Target, a ribosome-associated protein from the Terrabacteria group: MQEIRIHTEYIKLTQFLKWANIAATGSEANQMIRSGMVKVNGQVELRRGRKLYPGDCVEVKGAGLYCVIGGGSAEGASEGIDPEQLQKLPES

Starting antibody Fv: VH: QVQLQQSGPRLVRPSQTLSLTCAISGDSVSATLSYWSWIRQSPSRGLEWLGRTFYTTGWQNDYAVSVKSRITVNPDTSRNQFTLQLNSVTPEDTALYYCARGFITDESDHHEDFEYWGQGTLVTVSS VL: QSALTQPASVSGSPGQSITISCTGTSSDVRNEDIVNWYQQHPDKAPKVLLYEASKRASGVSSRFSGSKSGNTASLTISGLQAEDQADYHCSSYTNNGQLVFGGGTKLTVL

Modelled complex:
Amino acid sequence: MQEIRIHTEYIKLTQFLKWANIAATGSEANQMIRSGMVKVNGQVELRRGRKLYPGDCVEVKGAGLYCVIGGGSAEGASEGIDPEQLQKLPES
Amino acid sequence: QVQLQQSGPRLVRPSQTLSLTCAISGDSVSATLSYWSWIRQSPSRGLEWLGRTFYTTGWQNDYAVSVKSRITVNPDTSRNQFTLQLNSVTPEDTALYYCARGFITDESDHHEDFEYWGQGTLVTVSS
Amino acid sequence: QSALTQPASVSGSPGQSITISCTGTSSDVRNEDIVNWYQQHPDKAPKVLLYEASKRASGVSSRFSGSKSGNTASLTISGLQAEDQADYHCSSYTNNGQLVFGGGTKLTVL
Repeated sequence: MQEIRIHTEYIKLTQFLKWANIAATGSEANQMIRSGMVKVNGQVELRRGRKLYPGDCVEVKGAGLYCVIGGGSAEGASEGIDPEQLQKLPES
Repeated sequence: QVQLQQSGPRLVRPSQTLSLTCAISGDSVSATLSYWSWIRQSPSRGLEWLGRTFYTTGWQNDYAVSVKSRITVNPDTSRNQFTLQLNSVTPEDTALYYCARGFITDESDHHEDFEYWGQGTLVTVSS
Repeated sequence: QSALTQPASVSGSPGQSITISCTGTSSDVRNEDIVNWYQQHPDKAPKVLLYEASKRASGVSSRFSGSKSGNTASLTISGLQAEDQADYHCSSYTNNGQLVFGGGTKLTVL
């Protein structure tokens, strides 16, 4: 089990797979999701835009279990920050 | 156009197994991005999702926590249908049972919606 | 008791607008824009009206609109018509992927 820290309120599943370095690109992440390789909290998830919050766990076939944890949100991450900013991370 | 036709008994005795069948036309039970679901409706509990079967690189099932220990949903590719088996029924399982097809598209982040429903089967569990 | 709370009934007169709410009652049902709305006339299967809180299904009149704010989704029917008299159900997912429905709302058109 690996803990993956996020700095926003949530992260979308496709972006999470890139953020955790499980998928190199959004296209690769989408293919993993659509083929049923990804479970969220024990259930197969086919939606690439599934929101993940601290406490959610993602299991990827062949890669293992990855749990979302929050980071020091009392400071600049708590207000006015668009959770969608992580969707703009560079692809490989 | 997808059509769903239900069949199965309308009266089941307590402790027995409730079995229903949903025949599919206009699509394959093994179509990707399709969920083949059972949903029931009663006056006391309203609509209640029971579970689903779906195909990706293999067959997958998801079941509602409330019935997980008693439910099986099986695809039958040769007959292009899927079935519900609910074991050890009690009068609380009396309901109108529906099969339904949900699906997810890639482009709009379209999520599972139940656009196609069977006609419904009222099942009474009684001595 | 449902994890999604809807009013048991609402009423309105032809031509008016009405709103039906759907509120998540636990942290388990807080995480998505994936609220669907269904219309159900007596003795018929539910028919999808809206998906993803506000997107209309194919063939659904623009009189039906949806919104969300926090844990509450809303279905608004404008220009109320007699045929809108039906039961209305919302649905969403728990964090564990359980599909849940609200308790349903009976709309009476006076």

The site centred on a basic target loop carrying R47, R48, R50 and K51, with nonpolar V44 and L46 alongside and R34 and S35 on a helix. Residues are numbered sequentially along each chain, and those without a chain label belong to the target. All structures and binding effects reported here were computed, not measured.

In step 1, given light-chain N to H at position 96, the model expected essentially unaltered binding. Histidine rested against N41 and hydrogen-bonded through its backbone to Q43, both of which asparagine had only grazed. The starting design nevertheless remained the current lead.

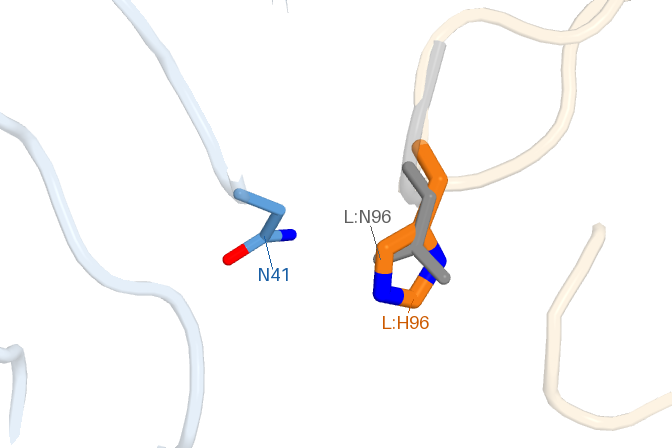
Light-chain N to H at position 96 beside N41, with the old side chain gray, the new one orange and target residues blue. Only one of the repeated predictions is pictured each time, with dashes for its possible hydrogen bonds; the text counts only contacts that most of the models share.

Once step 2 introduced heavy-chain D to K at position 109 and H to Q at position 111, predicted affinity was lower. The aspartate had hydrogen-bonded to the G49 backbone, and the histidine had lain against R47. The variant could not be placed reliably, although a lysine facing this basic loop would plausibly be repelled.

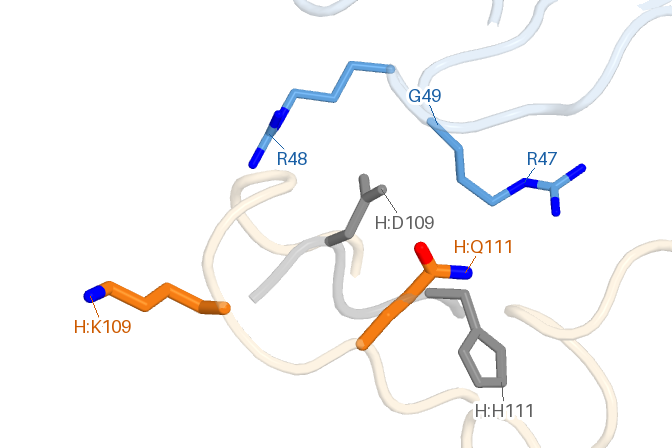
Heavy-chain D to K at position 109 and H to Q at position 111, overlaid on the earlier pose near R47, R48 and G49.

Predicted affinity after step 3, light-chain G to P at position 97, was about the same. Proline only brushed Q43, R47 and R50, while heavy-chain T56 lost its contacts with S35. The mutation was not retained.

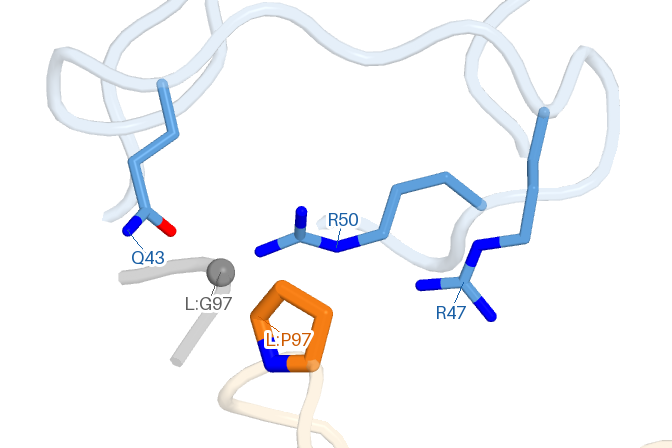
Light-chain G to P at position 97, with Q43, R47 and R50.

In step 4, given heavy-chain G to E at position 58 and Q to H at position 60, the model expected greatly improved binding. Glutamate formed a salt bridge with K61 where glycine had made no stable contact, and histidine packed against V44, which glutamine had scarcely reached. Heavy-chain H111 lost contact with R47. Either mutation could have driven the gain, and both entered the current lead.

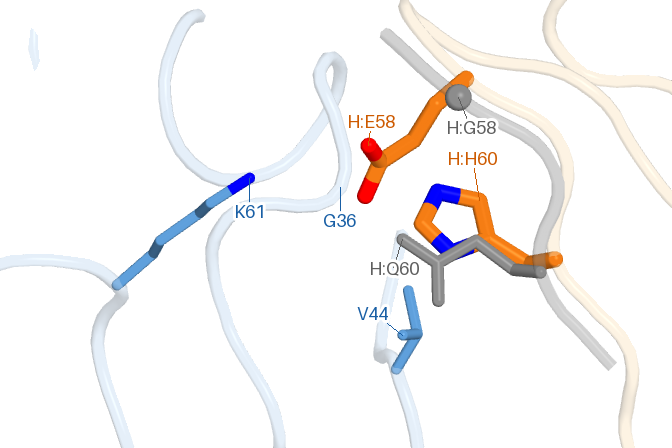
Heavy-chain G to E at position 58 and Q to H at position 60, with G36, V44 and K61.

Once step 5 introduced heavy-chain T to Y at position 56, predicted affinity was much lower. Threonine had hydrogen-bonded to the S35 backbone while fitting against S35, G36 and L46. No reliable pose emerged for tyrosine, whose ring was probably too large for that space.

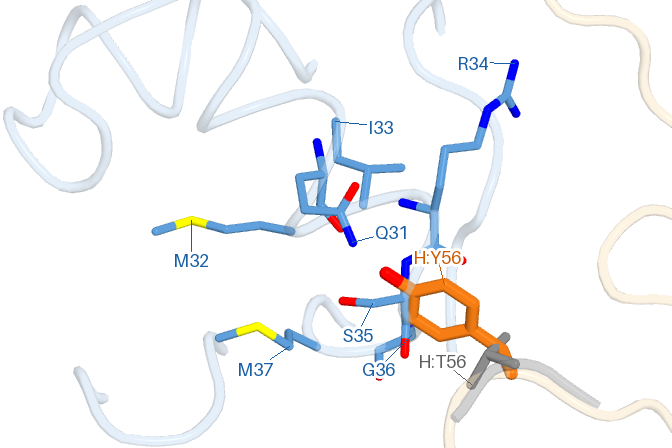
Heavy-chain T to Y at position 56, overlaid on the earlier pose near R34, S35 and G36.

Predicted affinity after step 6, heavy-chain H to Y at position 110 with light-chain N to D at position 95, was reduced. Tyrosine replaced an unengaged histidine and merely grazed R47. Aspartate kept the asparagine's backbone hydrogen bond to N41 but not that to R50, and heavy-chain D109 stopped packing against R47. These losses may explain the decline, though neither mutation was tested alone.

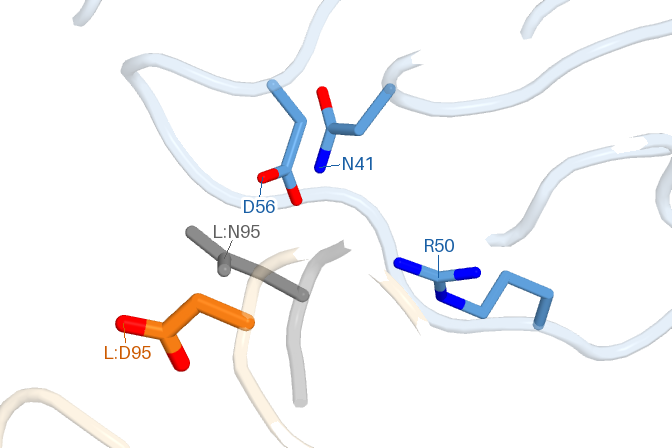
Light-chain N to D at position 95, with N41, R50 and D56.

In step 7, given heavy-chain T to G at position 56 and light-chain I to N at position 34, the model expected sharply diminished binding. The complex could not be modelled with confidence. Glycine removed the side chain that had engaged S35, and asparagine replaced a nonpolar surface against R47, so both may have contributed.

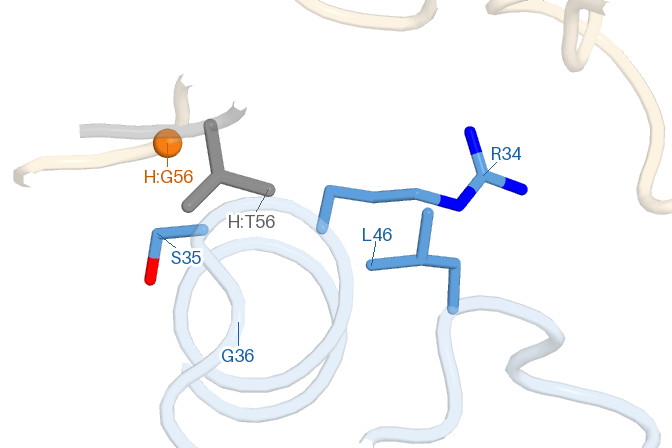
Heavy-chain T to G at position 56, with S35, G36 and L46.

Once step 8 introduced heavy-chain I to K at position 104, predicted affinity was much lower. Isoleucine had contacted R34 and L46 in the current lead, whereas lysine kept only L46. Heavy-chain D106 also lost its backbone bond to R48, and heavy-chain D109 its packing against R47. A positive charge among target arginines probably unsettled the CDR-H3 loop.

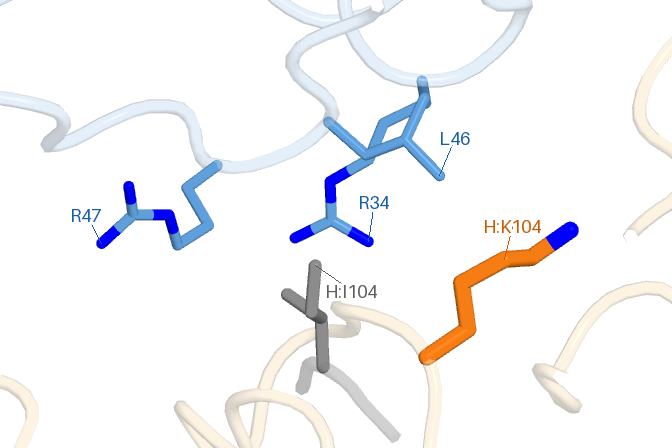
Heavy-chain I to K at position 104, with R34, L46 and R47.

Predicted affinity after step 9, heavy-chain D to Y at position 109, was reduced. Tyrosine traded the aspartate's packing and backbone bond with R47 for a hydrogen bond to K12 and packing against K12 and G49. Heavy-chain T105 lost its backbone bond to R34. The new contacts apparently could not replace an acid beside the basic loop.

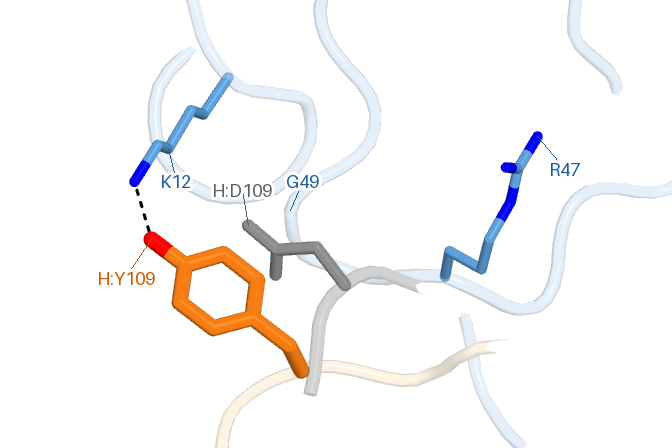
Heavy-chain D to Y at position 109, with K12, R47 and G49.

In step 10, given heavy-chain Y to F at position 35 and I to P at position 104, the model expected greatly diminished binding. Phenylalanine preserved the L46 contact, but proline only skimmed R34, L46 and R47. CDR-H3 gained polar contacts with K12 and R48 while losing backbone bonds to R34 and R48, suggesting that proline distorted it. A cost from the missing tyrosine hydroxyl could not be excluded.

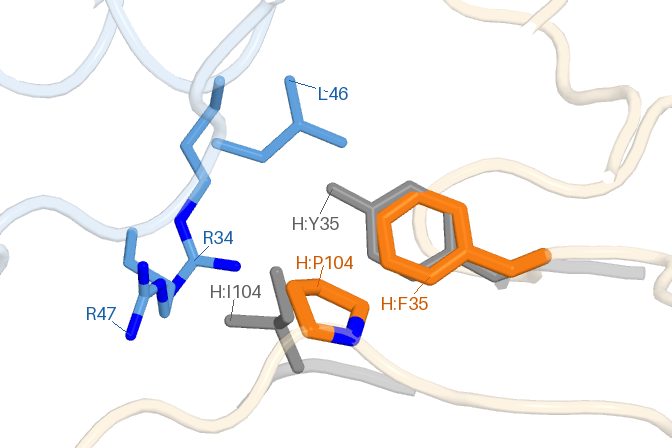
Heavy-chain Y to F at position 35 and I to P at position 104, with R34, L46 and R47.

Once step 11 introduced heavy-chain D to Q at position 109 and light-chain D to S at position 33, predicted affinity was much lower. Glutamine kept the backbone bond to R47 without the packing, and serine gave up the salt bridge to K51. Removing two acids probably weakened the charge match with the site.

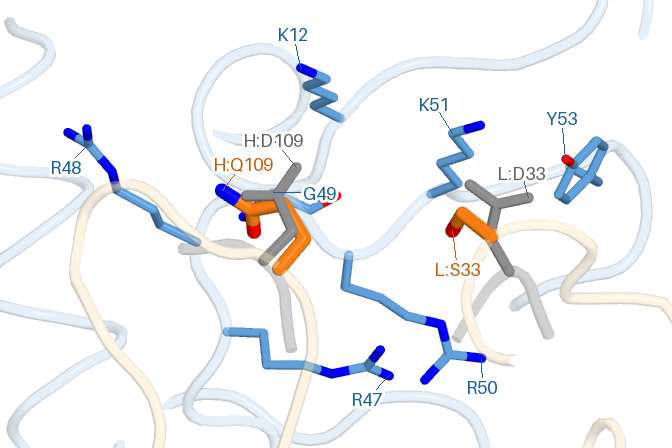
Heavy-chain D to Q at position 109 and light-chain D to S at position 33, with R47, R48 and K51.

Predicted affinity after step 12, heavy-chain T to Q at position 56 with light-chain N to G at position 96, was greatly reduced. No dependable pose was obtained. The asparagine had made only marginal contacts, so losing the threonine's close fit at S35 and G36 was the likelier cause, consistent with step 5.

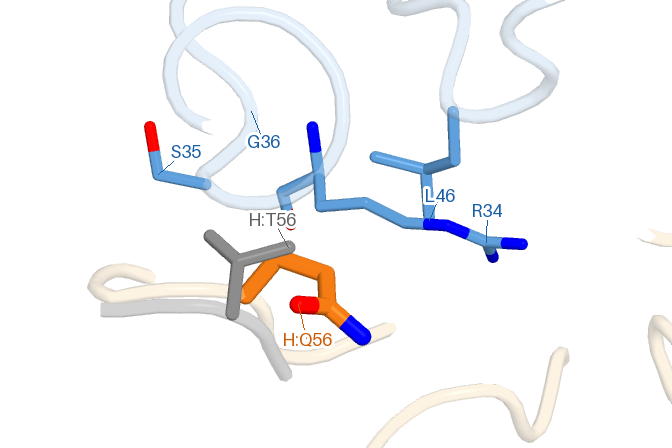
Heavy-chain T to Q at position 56, with S35, G36 and L46.

In step 13, given light-chain N to D at position 96, the model expected little change in binding. Both residues only brushed N41 and Q43, suggesting that an added acid offered little without a basic partner. The current lead was kept.

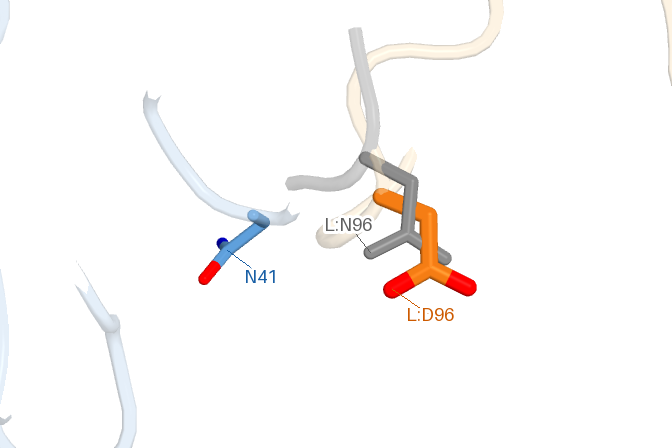
Light-chain N to D at position 96, with N41.

Once step 14 introduced heavy-chain T to K at position 105, predicted affinity was much higher. Lysine itself hardly contacted R34, and the backbone hydrogen bond to that residue passed from the threonine to heavy-chain D106. The benefit may therefore have come indirectly, from a shift in CDR-H3. This variant became the current lead.

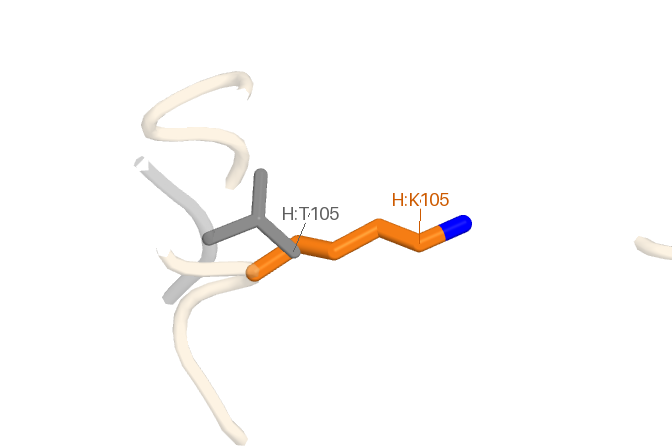
Heavy-chain T to K at position 105, with no target residue near enough to draw.

Predicted affinity after step 15, heavy-chain D to I at position 109 with light-chain I to Y at position 34, was sharply reduced. In the current lead, the aspartate formed salt bridges with R34 and R48 and hydrogen bonds along R47 to G49, all of which its replacement lost. Tyrosine exchanged R47 for contact with R50 and bonds to the G49 and K51 backbones. Elsewhere the K51 salt bridge, absent from this lead, returned, while that to K61 broke. Losing the aspartate's network probably outweighed the gains.

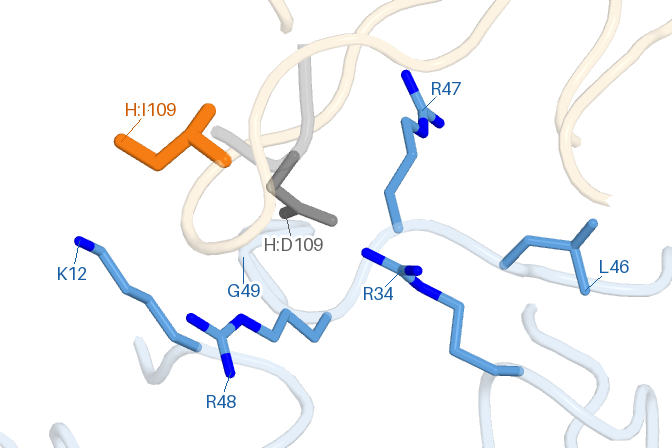
Heavy-chain D to I at position 109, with R34, R47, R48 and G49.

In step 16, given heavy-chain Y to M at position 35, the model expected greatly diminished binding. Methionine still lay against L46 and light-chain D33 regained its bridge to K51, so the contacts did not explain the loss. The aromatic ring may have supported the neighbouring loops.

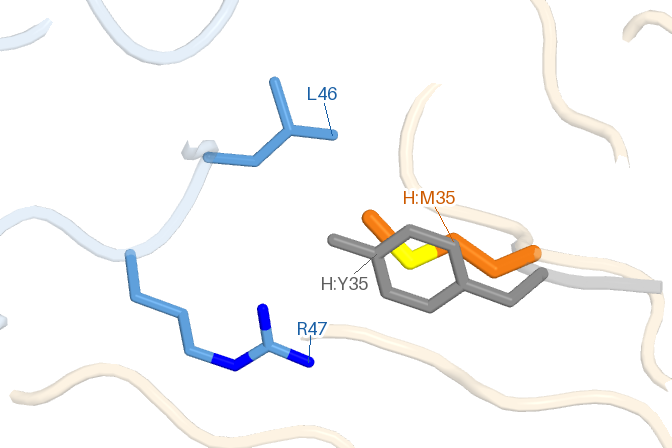
Heavy-chain Y to M at position 35, with L46 and R47.

Once step 17 introduced heavy-chain L to Q at position 33, predicted affinity was roughly unchanged. Glutamine loosened the leucine's contact with R34, but heavy-chain T32 and I104 engaged that arginine instead, perhaps also offsetting packing lost at L46. The mutation was not carried forward.

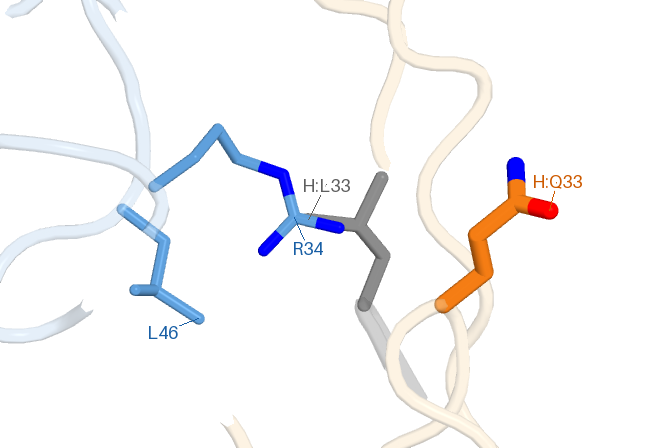
Heavy-chain L to Q at position 33, with R34 and L46.

Predicted affinity after step 18, heavy-chain H to D at position 110 with light-chain N to I at position 96, was improved. Neither histidine nor aspartate made a stable contact, and isoleucine lost the asparagine's backbone bond to Q43. Elsewhere, heavy-chain I104 gained packing against R47 and light-chain D33 bridged to K51. Longer-range attraction or loop adjustment may have helped, but the mutations were not tested separately. Both were retained.

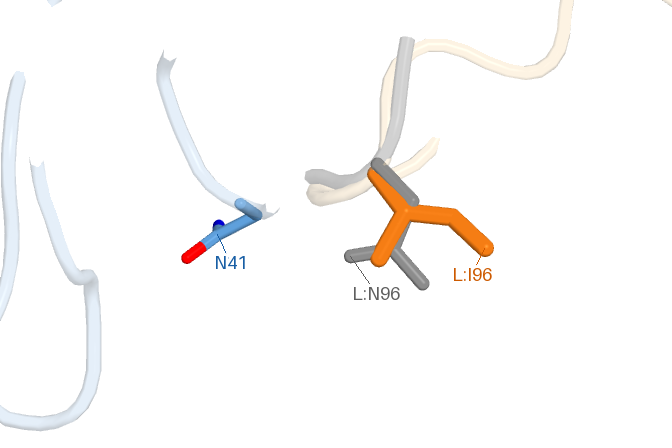
Light-chain N to I at position 96, with N41.

The best design combined steps 4, 14 and 18, had a confidently modelled interface, and was predicted to bind far better than the start: VH: QVQLQQSGPRLVRPSQTLSLTCAISGDSVSATLSYWSWIRQSPSRGLEWLGRTFYTTEWHNDYAVSVKSRITVNPDTSRNQFTLQLNSVTPEDTALYYCARGFIKDESDDHEDFEYWGQGTLVTVSS VL: QSALTQPASVSGSPGQSITISCTGTSSDVRNEDIVNWYQQHPDKAPKVLLYEASKRASGVSSRFSGSKSGNTASLTISGLQAEDQADYHCSSYTNIGQLVFGGGTKLTVL

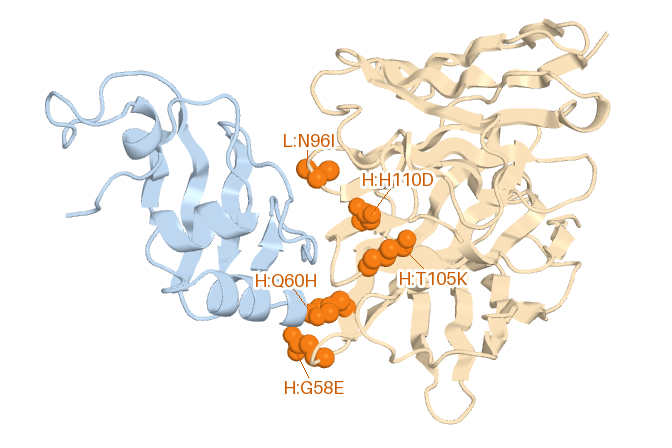
The final complex, with the target pale blue, the antibody pale orange and side chains that differ from the start as orange spheres.

Overall, the predictions favored acids facing the target's basic residues: heavy-chain D109 at R34 and R48, heavy-chain D106 at R34, heavy-chain E58 at K61, light-chain D33 at K51 and light-chain E52 at R47. They also favored a small hydroxyl-bearing threonine at heavy-chain position 56, tyrosine at heavy-chain position 35 against L46, and nonpolar packing from heavy-chain I104 and light-chain I34 around R47, with heavy-chain F54 and H60 covering V44. Lysine was favored at heavy-chain position 105, where it made little contact, and light-chain position 96 tolerated varied side chains. The predictions argued against replacing heavy-chain T56 or D109, placing lysine or probably proline at heavy-chain position 104, and exchanging the heavy-chain Y35 ring for a flexible chain.